Editing an antibody against a (2Fe-2S) ferredoxin domain

The target is a (2Fe-2S) ferredoxin domain-containing protein from Eubacteriales, and the sequence used here may be just one domain of it.

Target sequence: MEISVCVGSSCFLRGAPQVLEALQREIASHRLEQKVILKGSFCLNSCTRGVTVVLDQQVFTGVLPEAVPELFLSHVLAKLALQ

The site combines helical residues between Ser9 and Gln24, a strand from Leu38 to Ser41, and loop residues including Val7, Phe42, Cys43 and Thr48. The binder is an antibody Fv. Its heavy and light chain residues carry the prefixes H: and L:, while target residues have no prefix, and numbering runs sequentially along each chain.

Starting design: VH: QVQLVQSGAEVKKPGSSVKVSCKASGGTSKIYLISWVRQAPGQGLEWMGGIVPYFDLANYAQKFQGRVTITADESTSTAYMELSSLRSEDTAVYYCARLAWTKDPDNPGIYVLKEIWGQGTTVTVSS VL: QSALTQPASVSASPGQSITISCTGTSSDVRVGDDASWYQQHPGKAPKLLIFDVNKRVSGVSHRFSGSKSGNTASLTISGLQAEDEADYYCASELSPNDYVFGTGTKVTVL

In silico complex, binder last:
């Protein structure tokens, strides 16, 4: 599974590194380092509020660091359990 | 405390290339952004591009696409900007800037944005 | 020419407040909700003051504040001091791969 976080200047100033760190913590705490690939990307469009994250080809805008655990549960852990 | 030290001034002929270095010292953040910004004499600021070294991911302003290459060597904590096919209009001061979110040691769970600029590198393009 | 227009200069006396505007050039070229403000003293590198419209960088005086309404971002400097005399630039990411500085405003303290 691939997770991509926008790291363009705008998203960086909005806290993309904190979103990345939160995702890294979730990957480590669930021991998913061999199943989840975390990478950076540049957005195709300007982000309006917060950070853009792509989880397995689904786009989420306005992602805050504190929203990551719930997002990870519902869109990463749930999908991996179906494999 | 992070400091950015850039390479020295350069005088170049039209048609040549220049490679400016930007060495960081003291930084601890794993994920940071290095931006390159230039300023021609008496003119405003112009963004050229940037790099997130952790991902080896560079981005370029449309105006410079095809002439600029931004790279980083994390083993030496150094970023590079190379501008090719130089013209007299490329005469400017070239800055690197580093952005990173760092944890506030007095307030765990709080991140503080830190921004540091290099001293600037003057590039003069003349025949 | 920059896609973000600022007044060329603004001046006021110490203790007064000033506001610097930053406007996209058309209804199709708009300043974003990521608007930032930079200060540059003569001969010095720029310094980020405000990011994400209204968030102050740690250590920046509370006399600096930012706002946005429609296609215009604004920087307000209250209680103007001699050391505020500098050039000021807005910036915004107008599209992917297109982070743009405004035309710049010279602030003069009378």
């Amino acid at each position: 599974m691939e997770i991509s976080v926008c790291v363009g200047s705008s998203c960086f100033l909005r806290g993309a590194p904190q979103v990345l760190e939160a995702l890294q913590r979730e990957i480590a705490s669930h021991r998913l380092e061999q199943k989840v690939i975390l990478k950076g990307s540049f957005c195709l469009n300007s982000c309006t509020r917060g950070v853009t994250v792509v989880l397995d080809q689904q786009v989420f805008t306005g992602v805050l660091p504190e929203a990551v655990p719930e997002l990870f549960l519902s869109h990463v852990l749930a999908k991996l359990a179906l494999q | 405390q992070v400091q950015l030290v850039q390479s020295g001034a350069e005088v170049k002929k039209p048609g040549s290339s220049v490679k400016v270095s930007c060495k960081a010292s003291g930084g601890t953040s794993k994920i940071y952004l290095i931006s390159w910004v230039r300023q021609a004499p008496g003119q405003g600021l112009e963004w050229m591009g940037g790099i997130v070294p952790y991902f080896d991911l560079a981005n370029y302003a449309q105006k410079f696409q095809g002439r600029v290459t931004i790279t980083a060597d994390e083993s030496t904590s150094t970023a590079y900007m190379e501008l090719s096919s130089l013209r007299s209009e490329d005469t400017a001061v070239y800055y690197c800037a580093r952005l990173a979110w760092t944890k506030d040691p007095d307030n765990p769970g709080i991140y503080v944005l830190k921004e540091i600029w290099g001293q600037g590198t003057t590039v003069t393009v003349s025949s | 020419q920059s896609a973000l227009t600022q007044p060329a200069s603004v001046s006021a006396s110490p203790g007064q407040s000033i506001t610097i505007s930053c406007t996209g050039t058309s209804s199709d070229v708009r300043v974003g909700d990521d608007a930032s403000w930079y200060q540059q003293h003569p001969g010095k590198a720029p310094k980020l003051l405000i990011f994400d419209v209204n968030k102050r960088v740690s250590g920046v005086s509370h006399r600096f504040s930012g706002s946005k309404s429609g296609n215009t971002a604004s920087l307000t400097i209250s209680g103007l001091q001699a050391e505020d005399e500098a050039d000021y630039y807005c910036a915004s990411e107008l599209s992917p791969n297109d982070y743009v500085f405004g035309t710049g405003t010279k602030v003069t303290v009378l």

Every structure and binding outcome described here is computed, not measured. At the start, the heavy chain covers the hydrophobic Phe12, Leu13, Pro17, Leu20 and Phe42, while the light chain makes polar contacts with Ser10, Arg14 and Arg49. Each variant is built on, and compared with, the best design so far, called the current lead.

The first variant, H:Leu33Ala + L:Tyr99Gly, is predicted to bind about as well as the starting design. Both original side chains rest against Ser9. The alanine in CDR-H1 retains only the contact with Phe12, and the glycine has no stable partner. This packing on Ser9 appears dispensable, but removing it brings no gain, so the starting design remains the current lead.

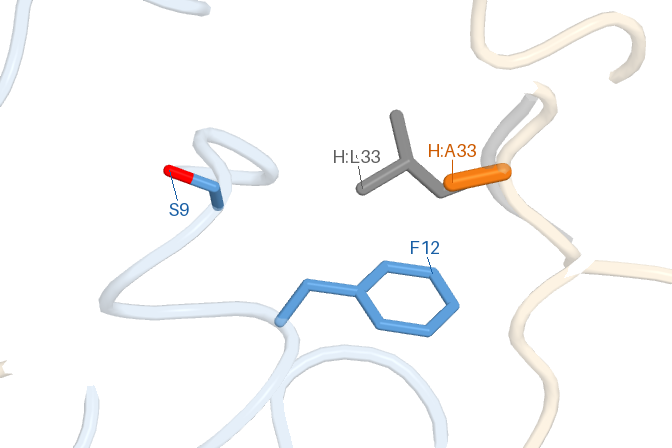
H:Leu33Ala beside Ser9 and Phe12, with the old side chain gray, the new one orange and target residues blue. Only one of the repeated predictions is pictured each time, with dashes for its possible hydrogen bonds; a bond that most other predictions lack is treated as absent in the text.

H:Leu57Phe + L:Asp52Phe is predicted to bind far worse and is discarded. In the current lead, H:Leu57 of CDR-H2 lies along Gly40, Ser41 and Phe42, and L:Asp52 of CDR-L2 forms a salt bridge with Arg14. The variant yields no reliable bound structure, so its contacts cannot be read. Phenylalanine cannot supply the salt bridge and may be too bulky against the strand, but either edit could be responsible.

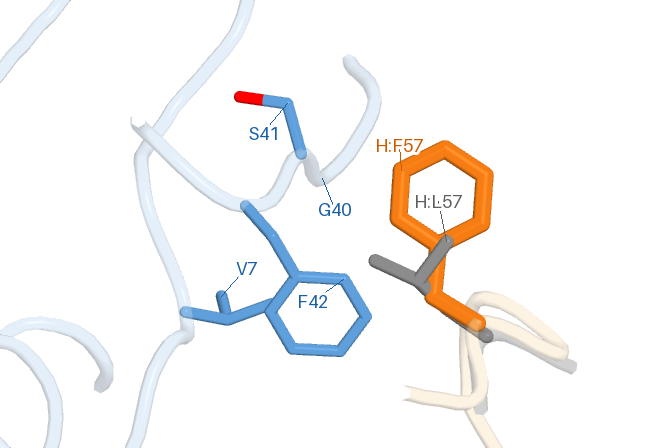
H:Leu57Phe with target residues Val7, Gly40, Ser41 and Phe42.

With H:Ala100Phe + H:Tyr111Leu, both in CDR-H3, the antibody is predicted to bind better. H:100 only grazes Phe12, whether it is alanine or phenylalanine. The leucine at H:111 keeps the tyrosine's packing on Gln18 but gives up its contact and hydrogen bond with Glu21. These contacts do not explain the gain. The variant becomes the current lead.

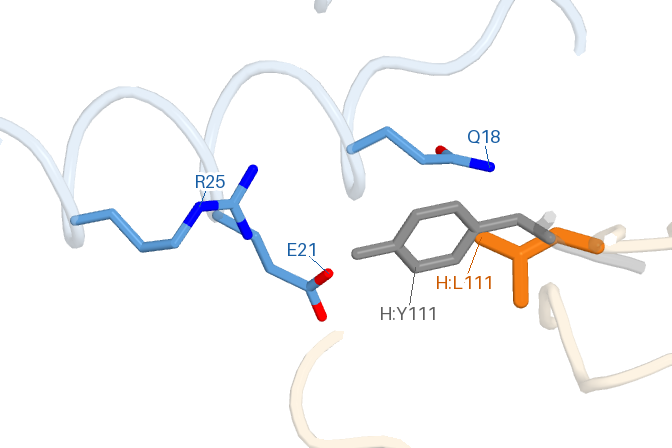
H:Tyr111Leu with target residues Gln18, Glu21 and Arg25.

H:Leu111Asp + L:Asp34His is predicted to bind better, and both edits are carried forward. The aspartate replaces packing on Gln18 with a hydrogen bond, which suits an amide side chain. In CDR-L1, the histidine stays against Ser10 but trades the hydrogen bond to that residue for one to the backbone of Cys47. H:Leu113 also comes into contact with Leu13. Any of these changes may contribute.

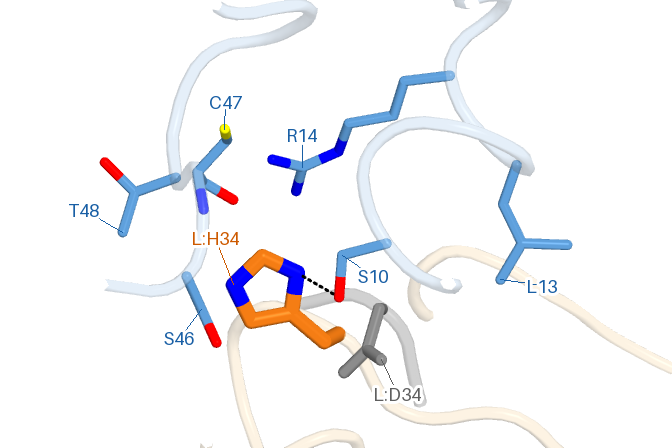
L:Asp34His with target residues Ser10, Leu13, Arg14, Cys47 and Thr48.

The CDR-H2 pair H:Val52Phe + H:Leu57Gly is predicted to bind worse. The phenylalanine keeps the valine's contact with Val7 and also reaches Phe12. Glycine, however, leaves Gly40 and Ser41 uncovered and hardly meets Phe42. New packing by neighboring residues on Leu20 and Leu38 apparently does not compensate, although crowding by the new ring is another possible cause. Neither edit is kept.

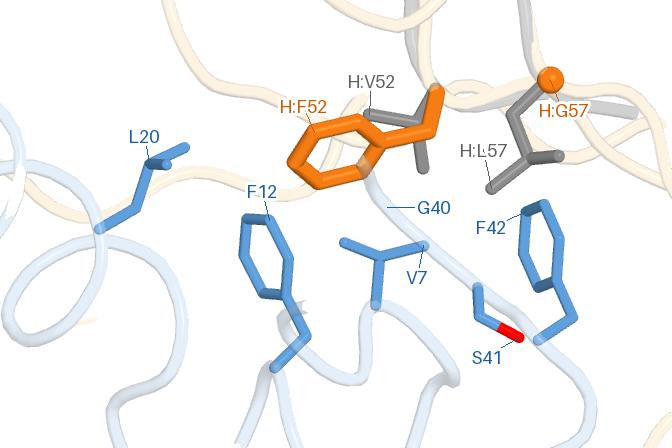
H:Val52Phe + H:Leu57Gly with target residues Val7, Phe12, Leu20, Gly40, Ser41 and Phe42.

For H:Asn59Trp + L:Asp52Tyr, the prediction is worse binding, and the current lead stands. Tryptophan packs on Phe42 as the asparagine does, finding no new partner despite its size. Tyrosine still lies against Arg14 and gains a hydrogen bond to the backbone of Thr48, but the salt bridge disappears, as does the backbone hydrogen bond from L:Asp33 to Arg14. A weaker hold on this arginine is a plausible cost.

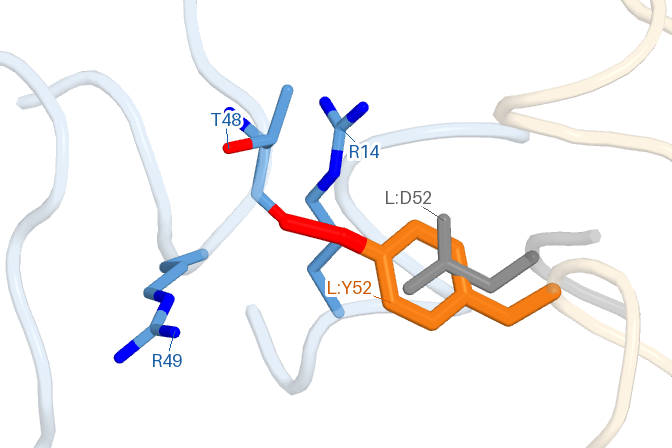
L:Asp52Tyr with target residues Arg14, Thr48 and Arg49.

H:Leu99Ile + H:Asp111Glu is predicted to bind worse and is set aside. H:Leu99 in CDR-H3 touches both Phe12 and Leu13, whereas isoleucine, which branches closer to the backbone, touches only Phe12. Glutamate preserves the hydrogen bond to Gln18, but its extra length brings a negative charge close to Glu21. Both edits look conservative, yet each introduces a likely penalty.

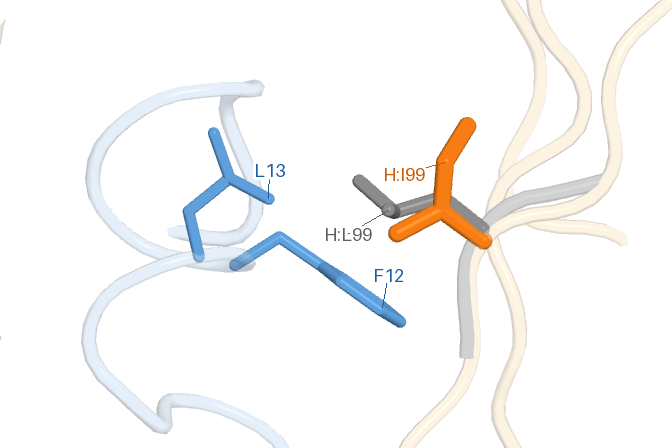
H:Leu99Ile with target residues Phe12 and Leu13.

The light chain variant L:Asp52Glu + L:Glu93Tyr is predicted to bind worse than the current lead. Glutamate at L:52 maintains the salt bridge with Arg14 and adds packing on Leu13. The more obvious loss is in CDR-L3, where L:Glu93 packs on Ser9 and hydrogen-bonds to both the side chain and backbone of Ser10. Tyrosine makes neither bond and only brushes Ser9, suggesting that this polar spot suits a carboxylate better than a ring. The pair is dropped.

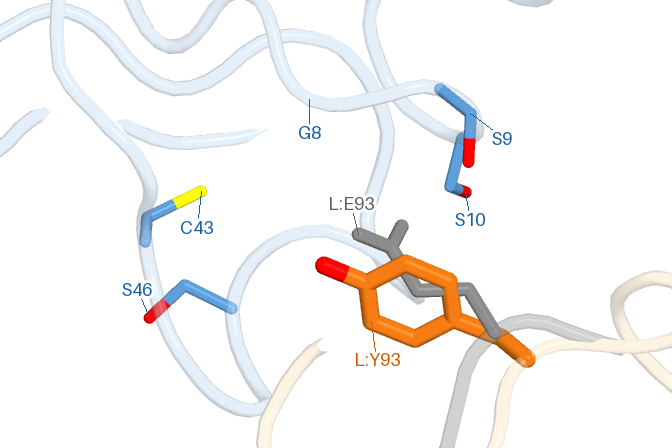
L:Glu93Tyr with target residues Gly8, Ser9, Ser10, Cys43 and Ser46.

H:Tyr32Phe + L:Glu93Asp is also predicted to bind worse and is not retained. H:32 remains at the margin of Phe12 with either ring. The shorter aspartate at L:93 still bonds to the Ser10 side chain, but loses the backbone bond and the packing on Ser9. Together with the tyrosine result, this suggests that reach matters here as well as charge.

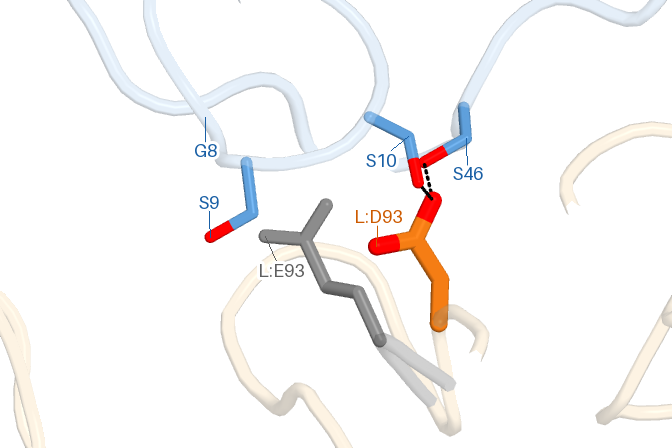
L:Glu93Asp with target residues Gly8, Ser9, Ser10 and Ser46.

Combining L:Phe51Leu + L:Asp52Thr gives a variant predicted to bind worse, leaving the current lead in place. The framework residue L:51 packs on Leu13 before and after the edit. Threonine touches Leu13 and Arg14 but cannot form the salt bridge, and scattered new packing elsewhere does not seem to replace it. Charge may not be the whole story at L:52, since the variant with glutamate keeps the bridge and also falls behind, albeit with a second edit.

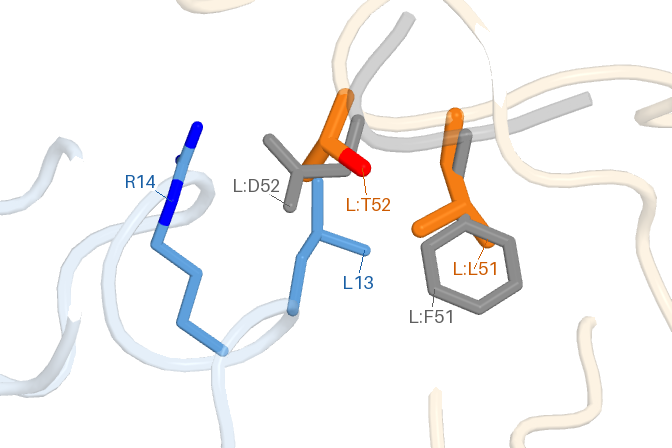
L:Phe51Leu + L:Asp52Thr with target residues Leu13 and Arg14.

H:Ile31Phe + H:Leu113Pro is predicted to bind better and becomes the current lead. In the preceding lead, H:Ile31 of CDR-H1 packs only on Pro17. Phenylalanine extends along the helix to Leu20, Glu21 and Gln24, and neighboring H:Lys30 gains a hydrogen bond to Gln24. Proline keeps the leucine's contact with Leu13 and may stiffen CDR-H3. Broader coverage of the helix is an attractive explanation, though neither edit is tested alone.

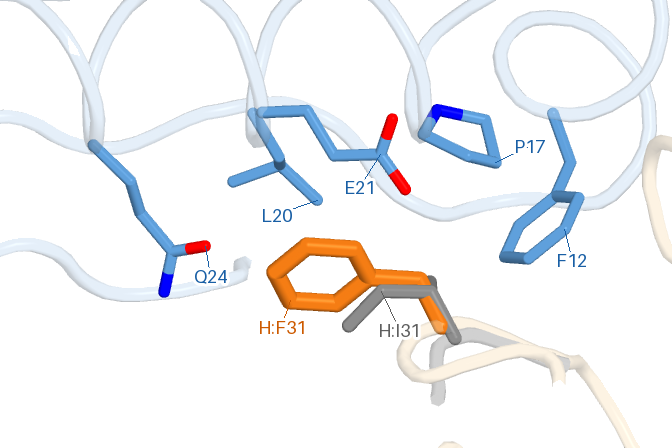
H:Ile31Phe with target residues Phe12, Pro17, Leu20, Glu21 and Gln24.

Predicted binding is essentially unchanged by H:Phe31Trp + L:Pro96Ser. Tryptophan covers the same helical residues and adds a hydrogen bond to Glu21, which also forms a salt bridge with H:Lys30. Meanwhile, the serine in CDR-L3 loses the proline's packing on Cys43. The gains and loss may cancel, or all may be minor. The current lead is retained.

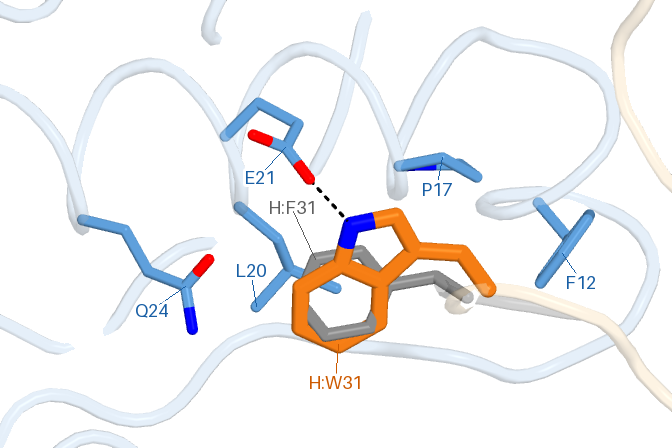
H:Phe31Trp with target residues Phe12, Pro17, Leu20, Glu21 and Gln24.

H:Trp101Tyr + L:His34Asp is predicted to bind about equally well and is not adopted. H:Trp101 in CDR-H3 hydrogen-bonds to the Phe12 backbone and packs on Phe12, Leu13, Gly15, Pro17 and Gln18. Tyrosine keeps the packing on Pro17 and Gln18 and meets the others through backbone hydrogen bonds, so either polar aromatic seems workable. At L:34, histidine in the current lead bonds to Ser10 and packs on Ser10 and Thr48, and aspartate loses only the Thr48 contact.

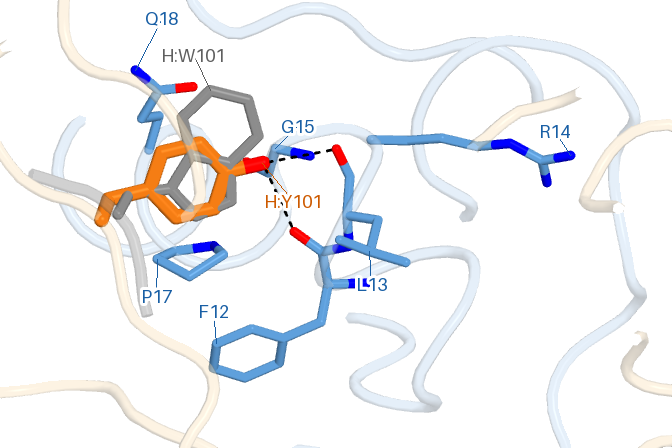
H:Trp101Tyr with target residues Phe12, Leu13, Arg14, Gly15, Pro17 and Gln18.

With H:Tyr54Trp + L:Ser36Tyr, predicted binding stays level, and the current lead holds. Tryptophan in CDR-H2 loses the tyrosine's hydrogen bond to Gln24 and scarcely touches it. In CDR-L1, where serine only skims Leu13, the new tyrosine packs on that residue and bonds to the side chain and backbone of Ser10. A gain on one chain may offset a loss on the other.

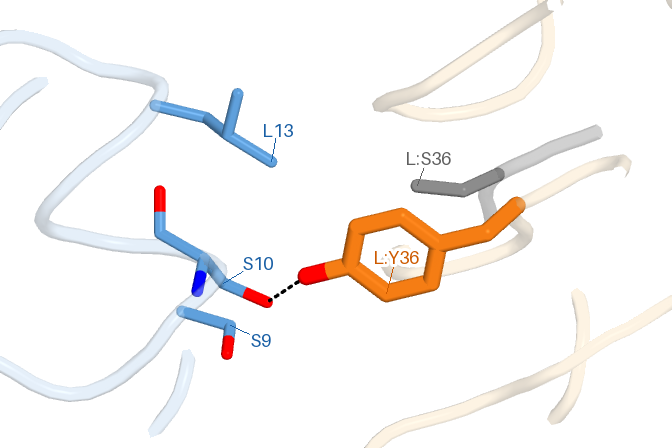
L:Ser36Tyr with target residues Ser9, Ser10 and Leu13.

H:Asp111Leu + L:His34Asp is predicted to bind much like the current lead and is not kept. H:Asp111 by now makes only glancing contact with Gln18, and leucine restores packing there. Aspartate at L:34 again holds Ser10 without Thr48. This variant exactly reverses an earlier favorable pair, so the value of those edits appears to depend on the surrounding sequence.

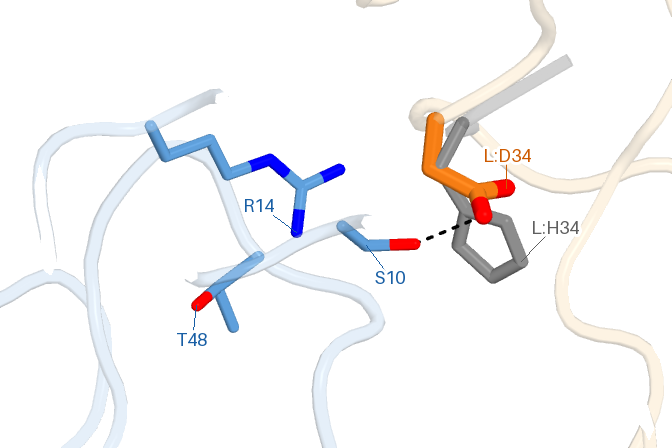
L:His34Asp with target residues Ser10, Arg14 and Thr48.

The best design overall carries H:Ile31Phe + H:Ala100Phe + H:Tyr111Asp + H:Leu113Pro + L:Asp34His. It is predicted to bind far better than the starting design, with a confidently modelled interface.

Final design: VH: QVQLVQSGAEVKKPGSSVKVSCKASGGTSKFYLISWVRQAPGQGLEWMGGIVPYFDLANYAQKFQGRVTITADESTSTAYMELSSLRSEDTAVYYCARLFWTKDPDNPGIDVPKEIWGQGTTVTVSS VL: QSALTQPASVSASPGQSITISCTGTSSDVRVGDHASWYQQHPGKAPKLLIFDVNKRVSGVSHRFSGSKSGNTASLTISGLQAEDEADYYCASELSPNDYVFGTGTKVTVL

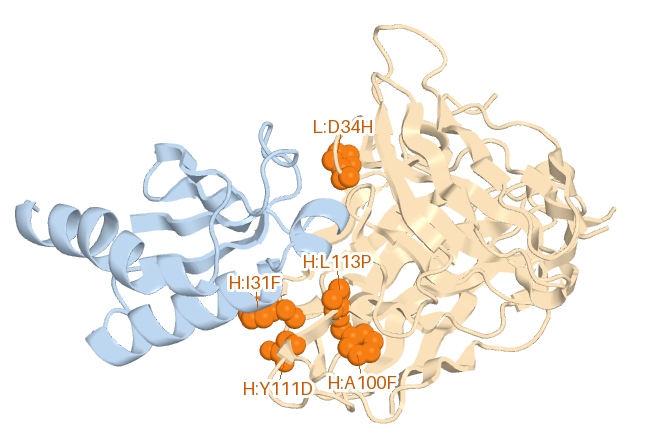
The final complex, with the target pale blue, the binder pale orange and side chains that differ from the start as orange spheres.

Because the edits come in pairs, preferences at single positions remain inferences. On the heavy chain, the predictions favor broad hydrophobic cover: phenylalanine or tryptophan at H:31 along the helix from Pro17 to Gln24, an aromatic with a hydrogen-bond donor at H:101, leucine at H:99 against Phe12 and Leu13, and leucine at H:57 beside H:Phe55 on the strand. On the light chain, they favor well-placed carboxylates, with aspartate at L:52 for Arg14 and glutamate at L:93 for Ser10. There is more latitude at L:34, which accepts histidine or aspartate, and at H:111, which accepts aspartate or leucine. The predictions argue against removing the charge facing Arg14, shortening L:93 or making it aromatic, putting glycine or phenylalanine at H:57, and extending a negative charge toward Glu21.